The chemical problem at this site was how to cover exposed methionines while accommodating the charges beside them. The target, a glutaredoxin family protein from Eubacteriales, presented a helix mixing methionine with lysine, arginine and glutamate, flanked by loops bearing hydroxyl groups and aliphatic side chains.

Target sequence: MKDITVYTSTTCSFCHMVKDYLDSKGLKYTEKNIAEDKEARMEMMKMGFTGVPVVIIGDEKILGYDKAKIDAALED

The binder was a 116-residue nanobody, numbered here sequentially rather than by an antibody scheme.

Starting sequence: QVQLQESGGGLVQAGGSLRLSCVASGRTSGIVATVWFRQAPGKERKFVAAIDGDKIAYAESVKGRFTISRDNAKNTVHLQMNSLKPEDTAVYYCHSYDVKYEAFYWGKGTQVTVSS

Predicted structure:
């Protein structure tokens, strides 16, 4: 089983879409809200990302609600 | 709603110093984090330094040489760059996160060129 982490913010509609998609596949994930969690915010920025959602599946880091990349990362 | 403007770039000899500034204007009260990135020709953009309240982080390649600081009275974040090397040559961009509007802002960049 691959670990899944999703970086989100409170008002982010694409973040909701990612979470809904993962839920629809019965997958568990850790959510880190960068508006509420300064440590998560720093983590995301150090990785070079400048927006949410960011979906981390194993070693793959995916910017945005990119279903094709998410599916590929889950398959690998 | 927010505009970021970088300044302080230029041409400098190896071993020299530059001080970059990122000035925020507009509705800036929600800005909590500012990050410097740099992008060398033909390369991907890379993290340099970040400041978020009292938390500061640096890329390993700049630790001990670069210092990030914030002047809240002027809505300005500085990057003091000492002991510059040719590999520091890049366009430097500032980037900010506004927690109030949950928005990300970018500047247009400032060129730093370090000659050997």
């Amino acid at each position: 089983m691959k670990d899944i982490t999703v970086y989100t913010s409170t008002t982010c509609s694409f973040c909701h879409m990612v979470k809904d998609y993962l839920d629809s596949k019965g997958l568990k994930y850790t959510e880190k809200n960068i508006a509420e969690d300064k440590e998560a915010r720093m983590e995301m920025m150090k990785m070079g990302f400048t927006g949410v959602p960011v979906v981390i599946i194993g070693d793959e880091k995916i910017l945005g609600y990119d279903k094709a990349k998410i599916d590929a990362a889950l398959e690998d | 709603q927010v505009q970021l403007q970088e300044s302080g770039g230029g041409l400098v000899q190896a071993g020299g110093s530059l001080r970059l500034s990122c000035v925020a204007s507009g509705r800036t009260s929600g800005i909590v984090a500012t990050v410097w990135f740099r992008q060398a020709p033909g390369k991907e953009r890379k993290f340099v330094a970040a400041i978020d309240g009292d938390k500061i982080a640096y890329a390993e390649s700049v630790k001990g040489r670069f210092t990030i600081s914030r002047d809240n009275a002027k809505n300005t974040v500085h990057l003091q760059m000492n002991s510059l090397k040719p590999e520091d040559t890049a366009v430097y961009y500032c980037h900010s996160y506004d927690v109030k509007y949950e928005a990300f802002y970018w500047g247009k960049g400032t060129q730093v060129t370090v000659s050997s």

Every structure and every effect on binding described below was computed, not measured.

## Trial 1: A33M

The binder's Ala33, in CDR1, rested against target Met45. When A33M was modeled, the complex was greatly stabilized. The methionine reached target Arg41 as well, and binder Phe37, Phe47 and His95 all gained contact with target Met45. The longer side chain probably filled spare room against the helix. This variant became the working design.

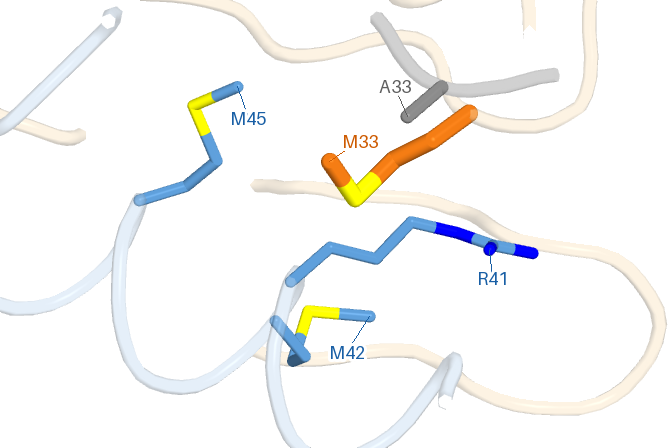
A33M with target Arg41, Met42 and Met45, showing the old side chain in gray, the new one in orange and target residues in blue. Only one of the repeated predictions is pictured each time, with dashes for its possible hydrogen bonds; a bond that most other predictions lack is treated as absent in the text.

## Trial 2: Y97I

Tyr97, in CDR3, lay against target Ile34, Ala35 and Arg41. The Y97I variant was predicted to bind worse than the working design. Isoleucine touched target Met45 instead, and binder Phe104 lost some packing. A short, branched side chain apparently could not span the same surface, so tyrosine stayed.

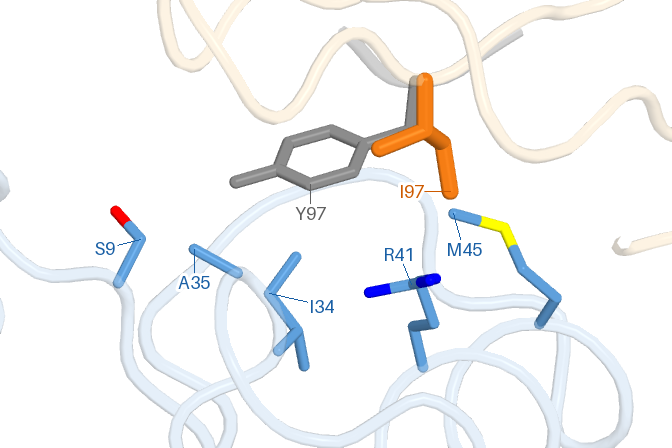
Y97I with target Ile34, Ala35, Arg41 and Met45.

## Trial 3: F104Y

Phe104, also in CDR3, covered target Ile34, Met44, Met45, Thr50 and Gly51. The F104Y variant was expected to roughly keep the working design's affinity. Tyrosine lost touch with both methionines, suggesting that those contacts contributed little. The mutation was not adopted.

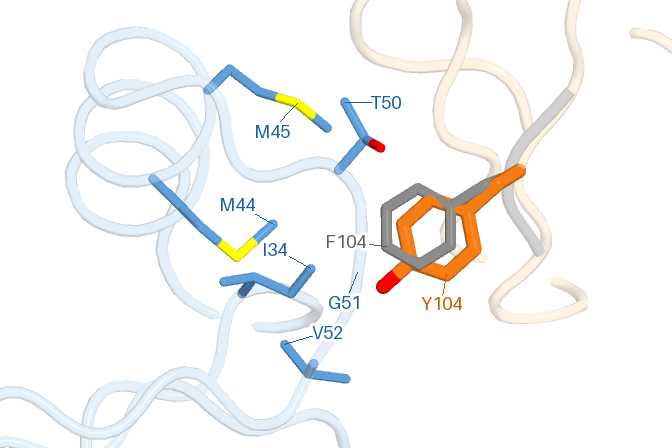
F104Y with target Ile34, Met44, Met45, Thr50 and Gly51.

## Trial 4: V35R+K55Y+I56Y

Binder Val35 touched target Met45, while in CDR2 Lys55 met target Lys38 and formed a salt bridge with Glu39. Binder Ile56 had no consistent partner. I read the prediction for V35R+K55Y+I56Y as a large loss for binding. The variant could not be placed reliably and was dropped. Arginine against methionine seemed a plausible culprit, but no mutation here was tested alone.

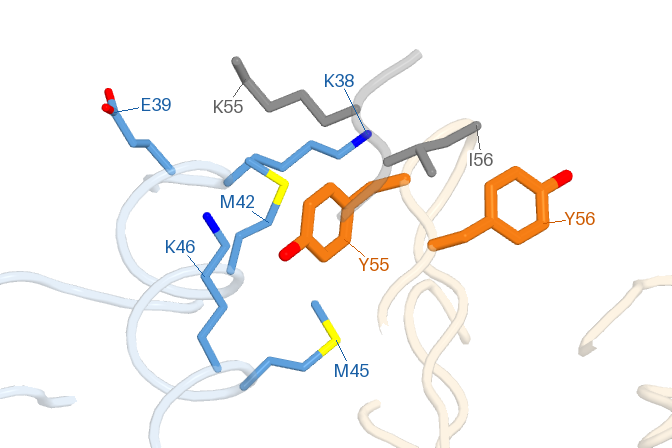
K55Y and I56Y with target Lys38, Glu39, Met42, Met45 and Lys46.

## Trial 5: K55L

Binder Lys55, paired with target Glu39 and lying beside Lys38, now changed by itself. Modeling K55L gave a more stable complex. Leucine gave up the salt bridge but still touched both residues and added target Met42, which binder Met33 now reached too. Covering that methionine was probably worth more than an exposed ion pair. K55L joined the working design.

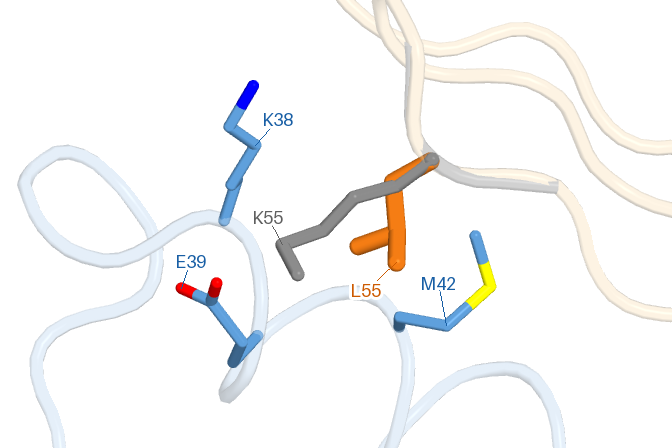
K55L with target Lys38, Glu39 and Met42.

## Trial 6: S29E

Ser29, in CDR1, made no lasting contact with the target. The S29E variant was computed to bind about as well as the working design. Glutamate found no partner either, which likely explained the indifference, and serine was retained.

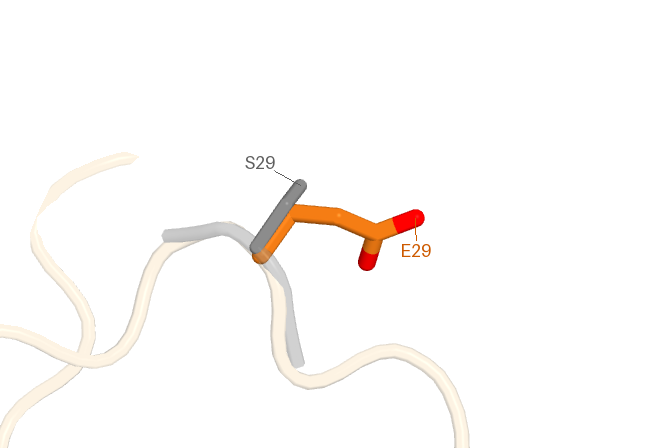
S29E, with no target residue near enough to draw.

## Trial 7: A50K

The binder's Ala50, in CDR2, sat against target Met42. The A50K variant was predicted to lose much of its affinity. No dependable binding orientation emerged, perhaps because a long, charged side chain could not fit where a methyl group had been. Alanine stayed.

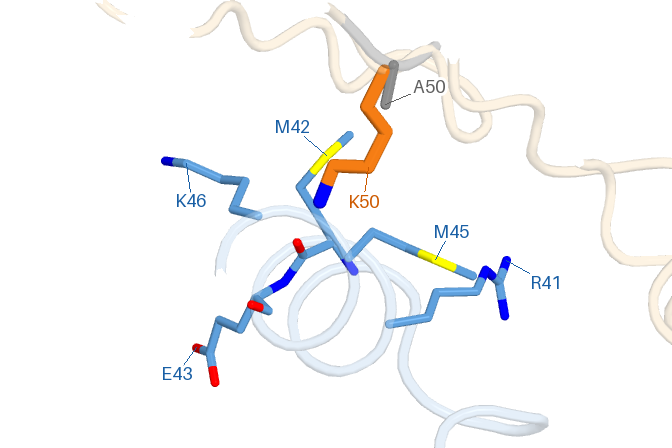
A50K laid onto the earlier design's pose, with target Arg41, Met42, Glu43, Met45 and Lys46.

## Trial 8: M33E

Binder Met33 lay among target Arg41, Met42 and Met45. To my eye, M33E was a large loss for modeled binding. Glutamate still touched Arg41 and Met45 but formed no salt bridge, and binder Tyr97 slipped off target Ala35. Burying an unpaired charge probably carried the penalty, and the mutation was discarded.

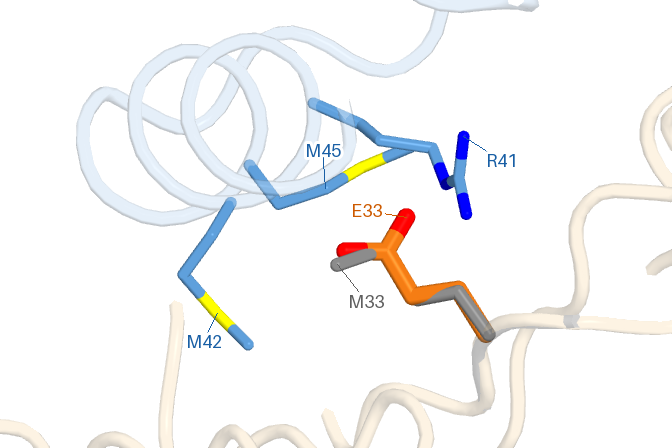
M33E with target Arg41, Met42 and Met45.

## Trial 9: M33L

The same binder methionine, spanning target Arg41, Met42 and Met45, next became leucine. When M33L was modeled, the complex was essentially unaffected. Leucine touched Arg41 and Met45, just as glutamate had, which pointed to hydrophobicity as the important difference between them. The working design kept Met33.

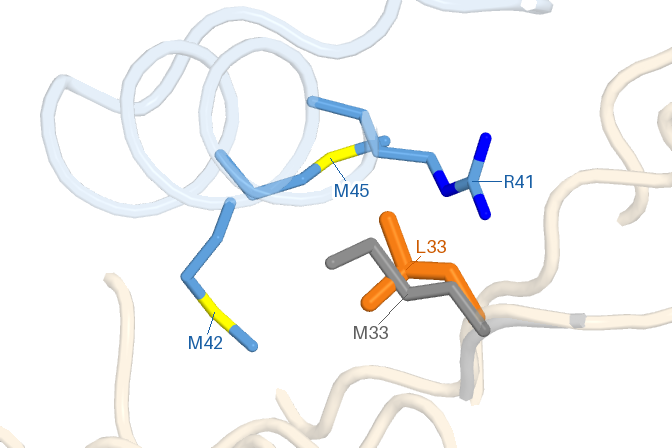
M33L with target Arg41, Met42 and Met45.

## Trial 10: S29E+V99A+F104G

Binder Ser29 had no steady partner, Val99 in CDR3 touched target Ala35, and binder Phe104 spread across target Ile34, Met44, Met45, Thr50 and Gly51. The S29E+V99A+F104G variant was predicted to bind better. Ala99 still reached target Ala35, while binder Glu29 and Gly104 made no regular contact. The contacts did not explain the gain, though the phenyl ring was evidently dispensable here. All three mutations entered the working design.

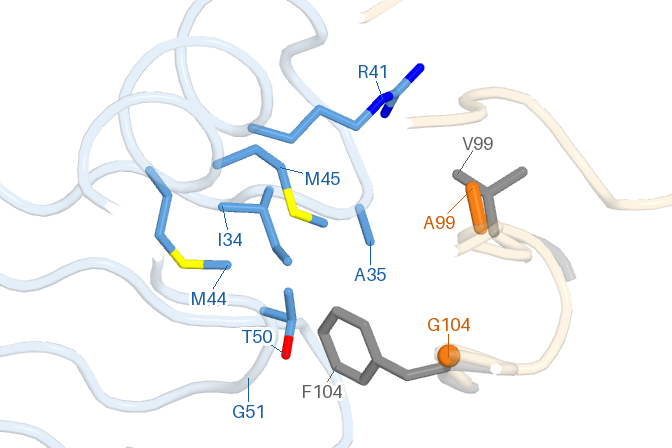
F104G and V99A with target Ile34, Ala35, Met44, Met45, Thr50 and Gly51.

## Trial 11: Y97R

Binder Tyr97 still bridged target Ile34, Ala35 and Arg41. The Y97R variant was expected to suffer a steep drop in affinity. Arginine only grazed target Met45 and Thr50. Binder Tyr101 picked up contacts, but binder Glu102 lost its hydrogen bond to target Ser9. Losing the ring and placing a positive charge near target Arg41 probably both hurt, so tyrosine remained.

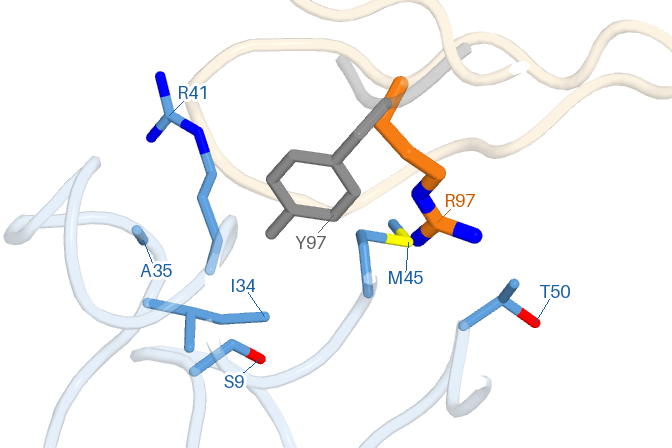
Y97R with target Ile34, Ala35, Arg41, Met45 and Thr50.

## Trial 12: D52E+A57P+Y97P

In CDR2, Asp52 touched target Lys38 and formed a salt bridge with Arg41, while Ala57 met target Met42 and Lys46. Binder Tyr97 covered target Ile34, Ala35 and Arg41. I took D52E+A57P+Y97P as a heavy predicted loss for binding. Both CDR2 replacements kept their partners, but Pro97 touched only target Met45 and the nanobody shifted. I suspected the missing tyrosine, without being able to separate the effects. None was kept.

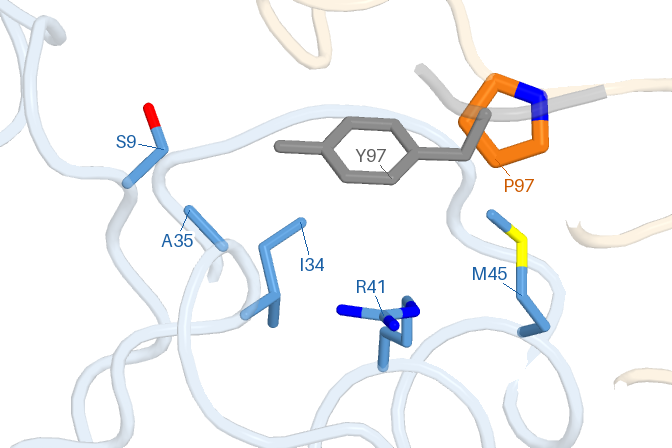
Y97P with target Ile34, Ala35, Arg41 and Met45.

## Trial 13: A99W

Binder Ala99 rested on target Ala35. With A99W, the modeled complex was destabilized. Despite its size, tryptophan merely brushed that alanine, suggesting that this edge of the site offered no pocket for an indole. Ala99 stayed.

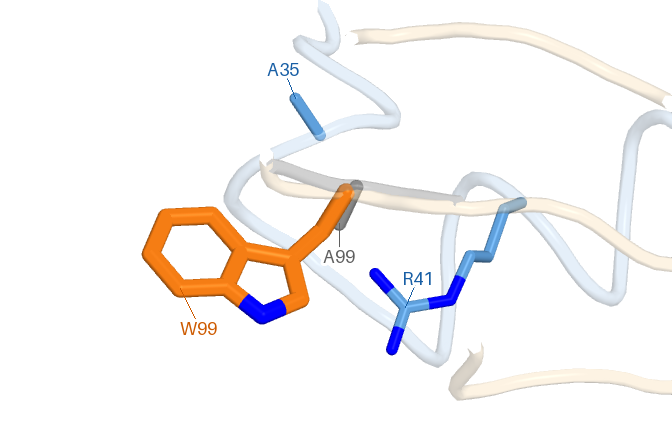
A99W with target Ala35 and Arg41.

## Trial 14: D52E

Binder Asp52, beside target Lys38 and paired with Arg41, was now lengthened on its own. The D52E variant bound about equally well in the prediction. The salt bridge survived, although some packing elsewhere was lost, so charge seemed to matter more than length. This also directed suspicion in trial 12 toward the prolines. Aspartate was retained.

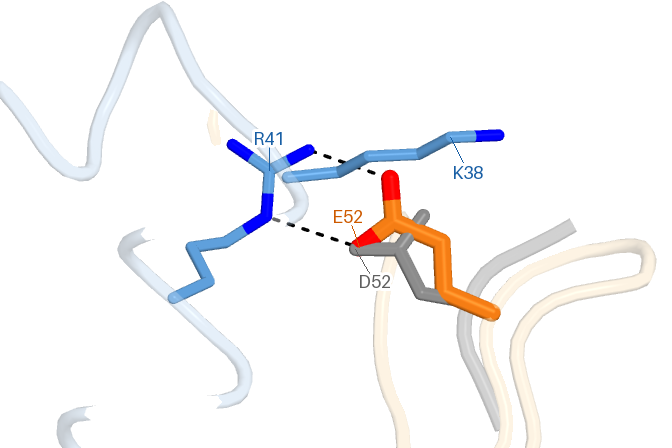
D52E with target Lys38 and Arg41.

## Trial 15: M33E+V35L+E102L

Binder Met33 touched target Arg41, Met42 and Met45, sharing the last with binder Val35. In CDR3, Glu102 hydrogen-bonded to target Ser9, Thr10 and Thr11, including both threonines' backbone, and touched Ala35. The M33E+V35L+E102L variant was predicted to lose affinity sharply. It gave no trustworthy complex and was set aside. Because M33E alone had been very damaging, the cost of either leucine remained unknown.

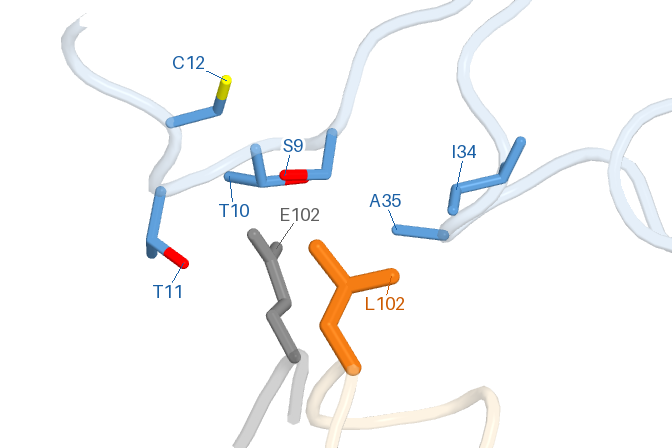
E102L with target Ser9, Thr10, Thr11 and Ala35.

## Trial 16: D52I

Here isoleucine replaced binder Asp52, the neighbor of target Lys38 and ionic partner of Arg41. As I saw it, D52I was a major loss for computed binding. Isoleucine touched both residues and target Met42, but the salt bridge was gone and binder Val32, Met33 and Tyr97 lost packing. Nonpolar contact apparently could not replace the arginine's counterion, so Asp52 stayed.

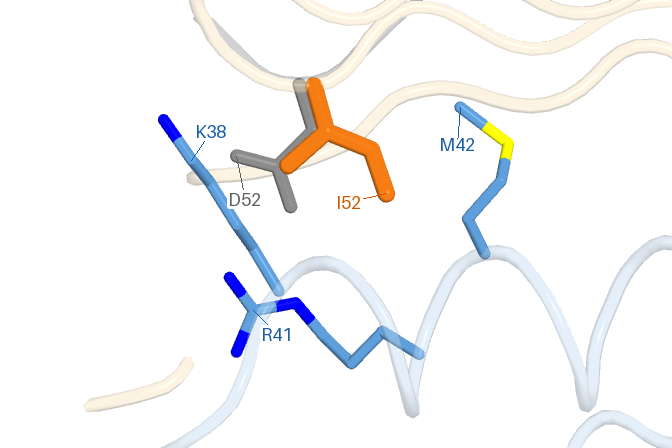
D52I with target Lys38, Arg41 and Met42.

## Trial 17: D52N+L55F+I56A

Binder Asp52 paired with target Arg41, binder Leu55 covered target Lys38, Glu39 and Met42, and binder Ile56 skimmed that methionine. When D52N+L55F+I56A was modeled, the complex was strongly destabilized. Asparagine hydrogen-bonded to target Arg41 and the Lys38 backbone, phenylalanine kept only Met42, and alanine had no steady partner. Losing the charge was a likely contributor, though the other mutations may have shared the blame. All were rejected.

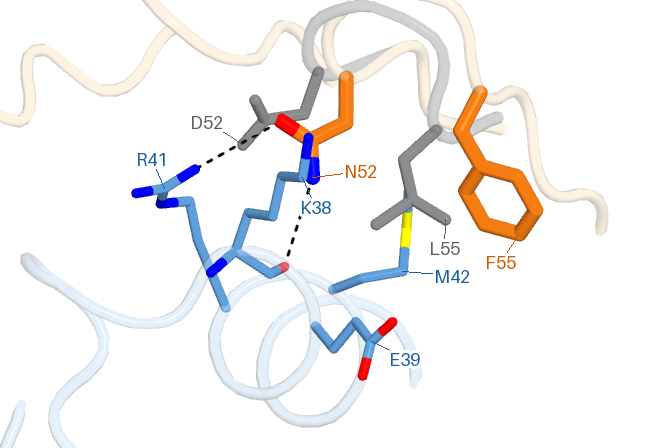
D52N and L55F with target Lys38, Glu39, Arg41 and Met42.

## Trial 18: Y97D

Binder Tyr97, lying across target Ile34, Ala35 and Arg41, became aspartate. The Y97D variant was expected to lose a great deal of affinity. Aspartate formed a salt bridge with Arg41 but left Ile34 and Ala35 behind. As with the other replacements here, the ring's broad packing seemed to be what was missing, and the working design stood.

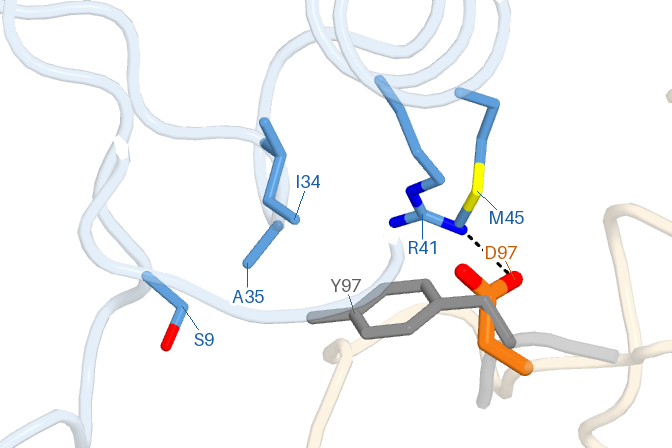
Y97D with target Ile34, Ala35, Arg41 and Met45.

## What the predictions favored

The best design came from trial 10 and carried S29E+A33M+K55L+V99A+F104G. It was predicted to bind far better than the starting nanobody, through a confidently modeled interface.

Final sequence: QVQLQESGGGLVQAGGSLRLSCVASGRTEGIVMTVWFRQAPGKERKFVAAIDGDLIAYAESVKGRFTISRDNAKNTVHLQMNSLKPEDTAVYYCHSYDAKYEAGYWGKGTQVTVSS

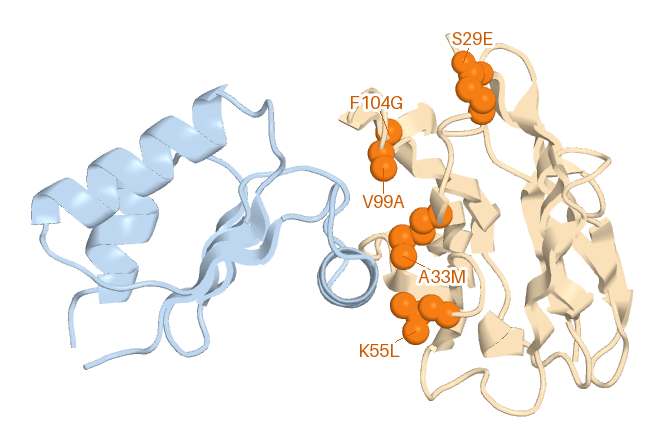
The final complex, with the target pale blue, the binder pale orange and side chains that differ from the start as orange spheres.

The predictions favored hydrophobic cover for the target's helix around Met42 and Met45, supplied by methionine or leucine at binder position 33 and leucine at 55. They also favored an acid, aspartate or glutamate, at binder position 52 to pair with target Arg41, and tyrosine at 97 to span that arginine and target Ile34 and Ala35. Binder Glu102 held the target's Ser9 to Thr11 loop by hydrogen bonds, although its contribution was never isolated.

Small side chains suited binder positions 50 and 99, and position 104 needed no ring. The changes to avoid, by these predictions, were lysine at 50, tryptophan at 99, a buried acid at 33, and giving up either the charge at 52 or the tyrosine at 97.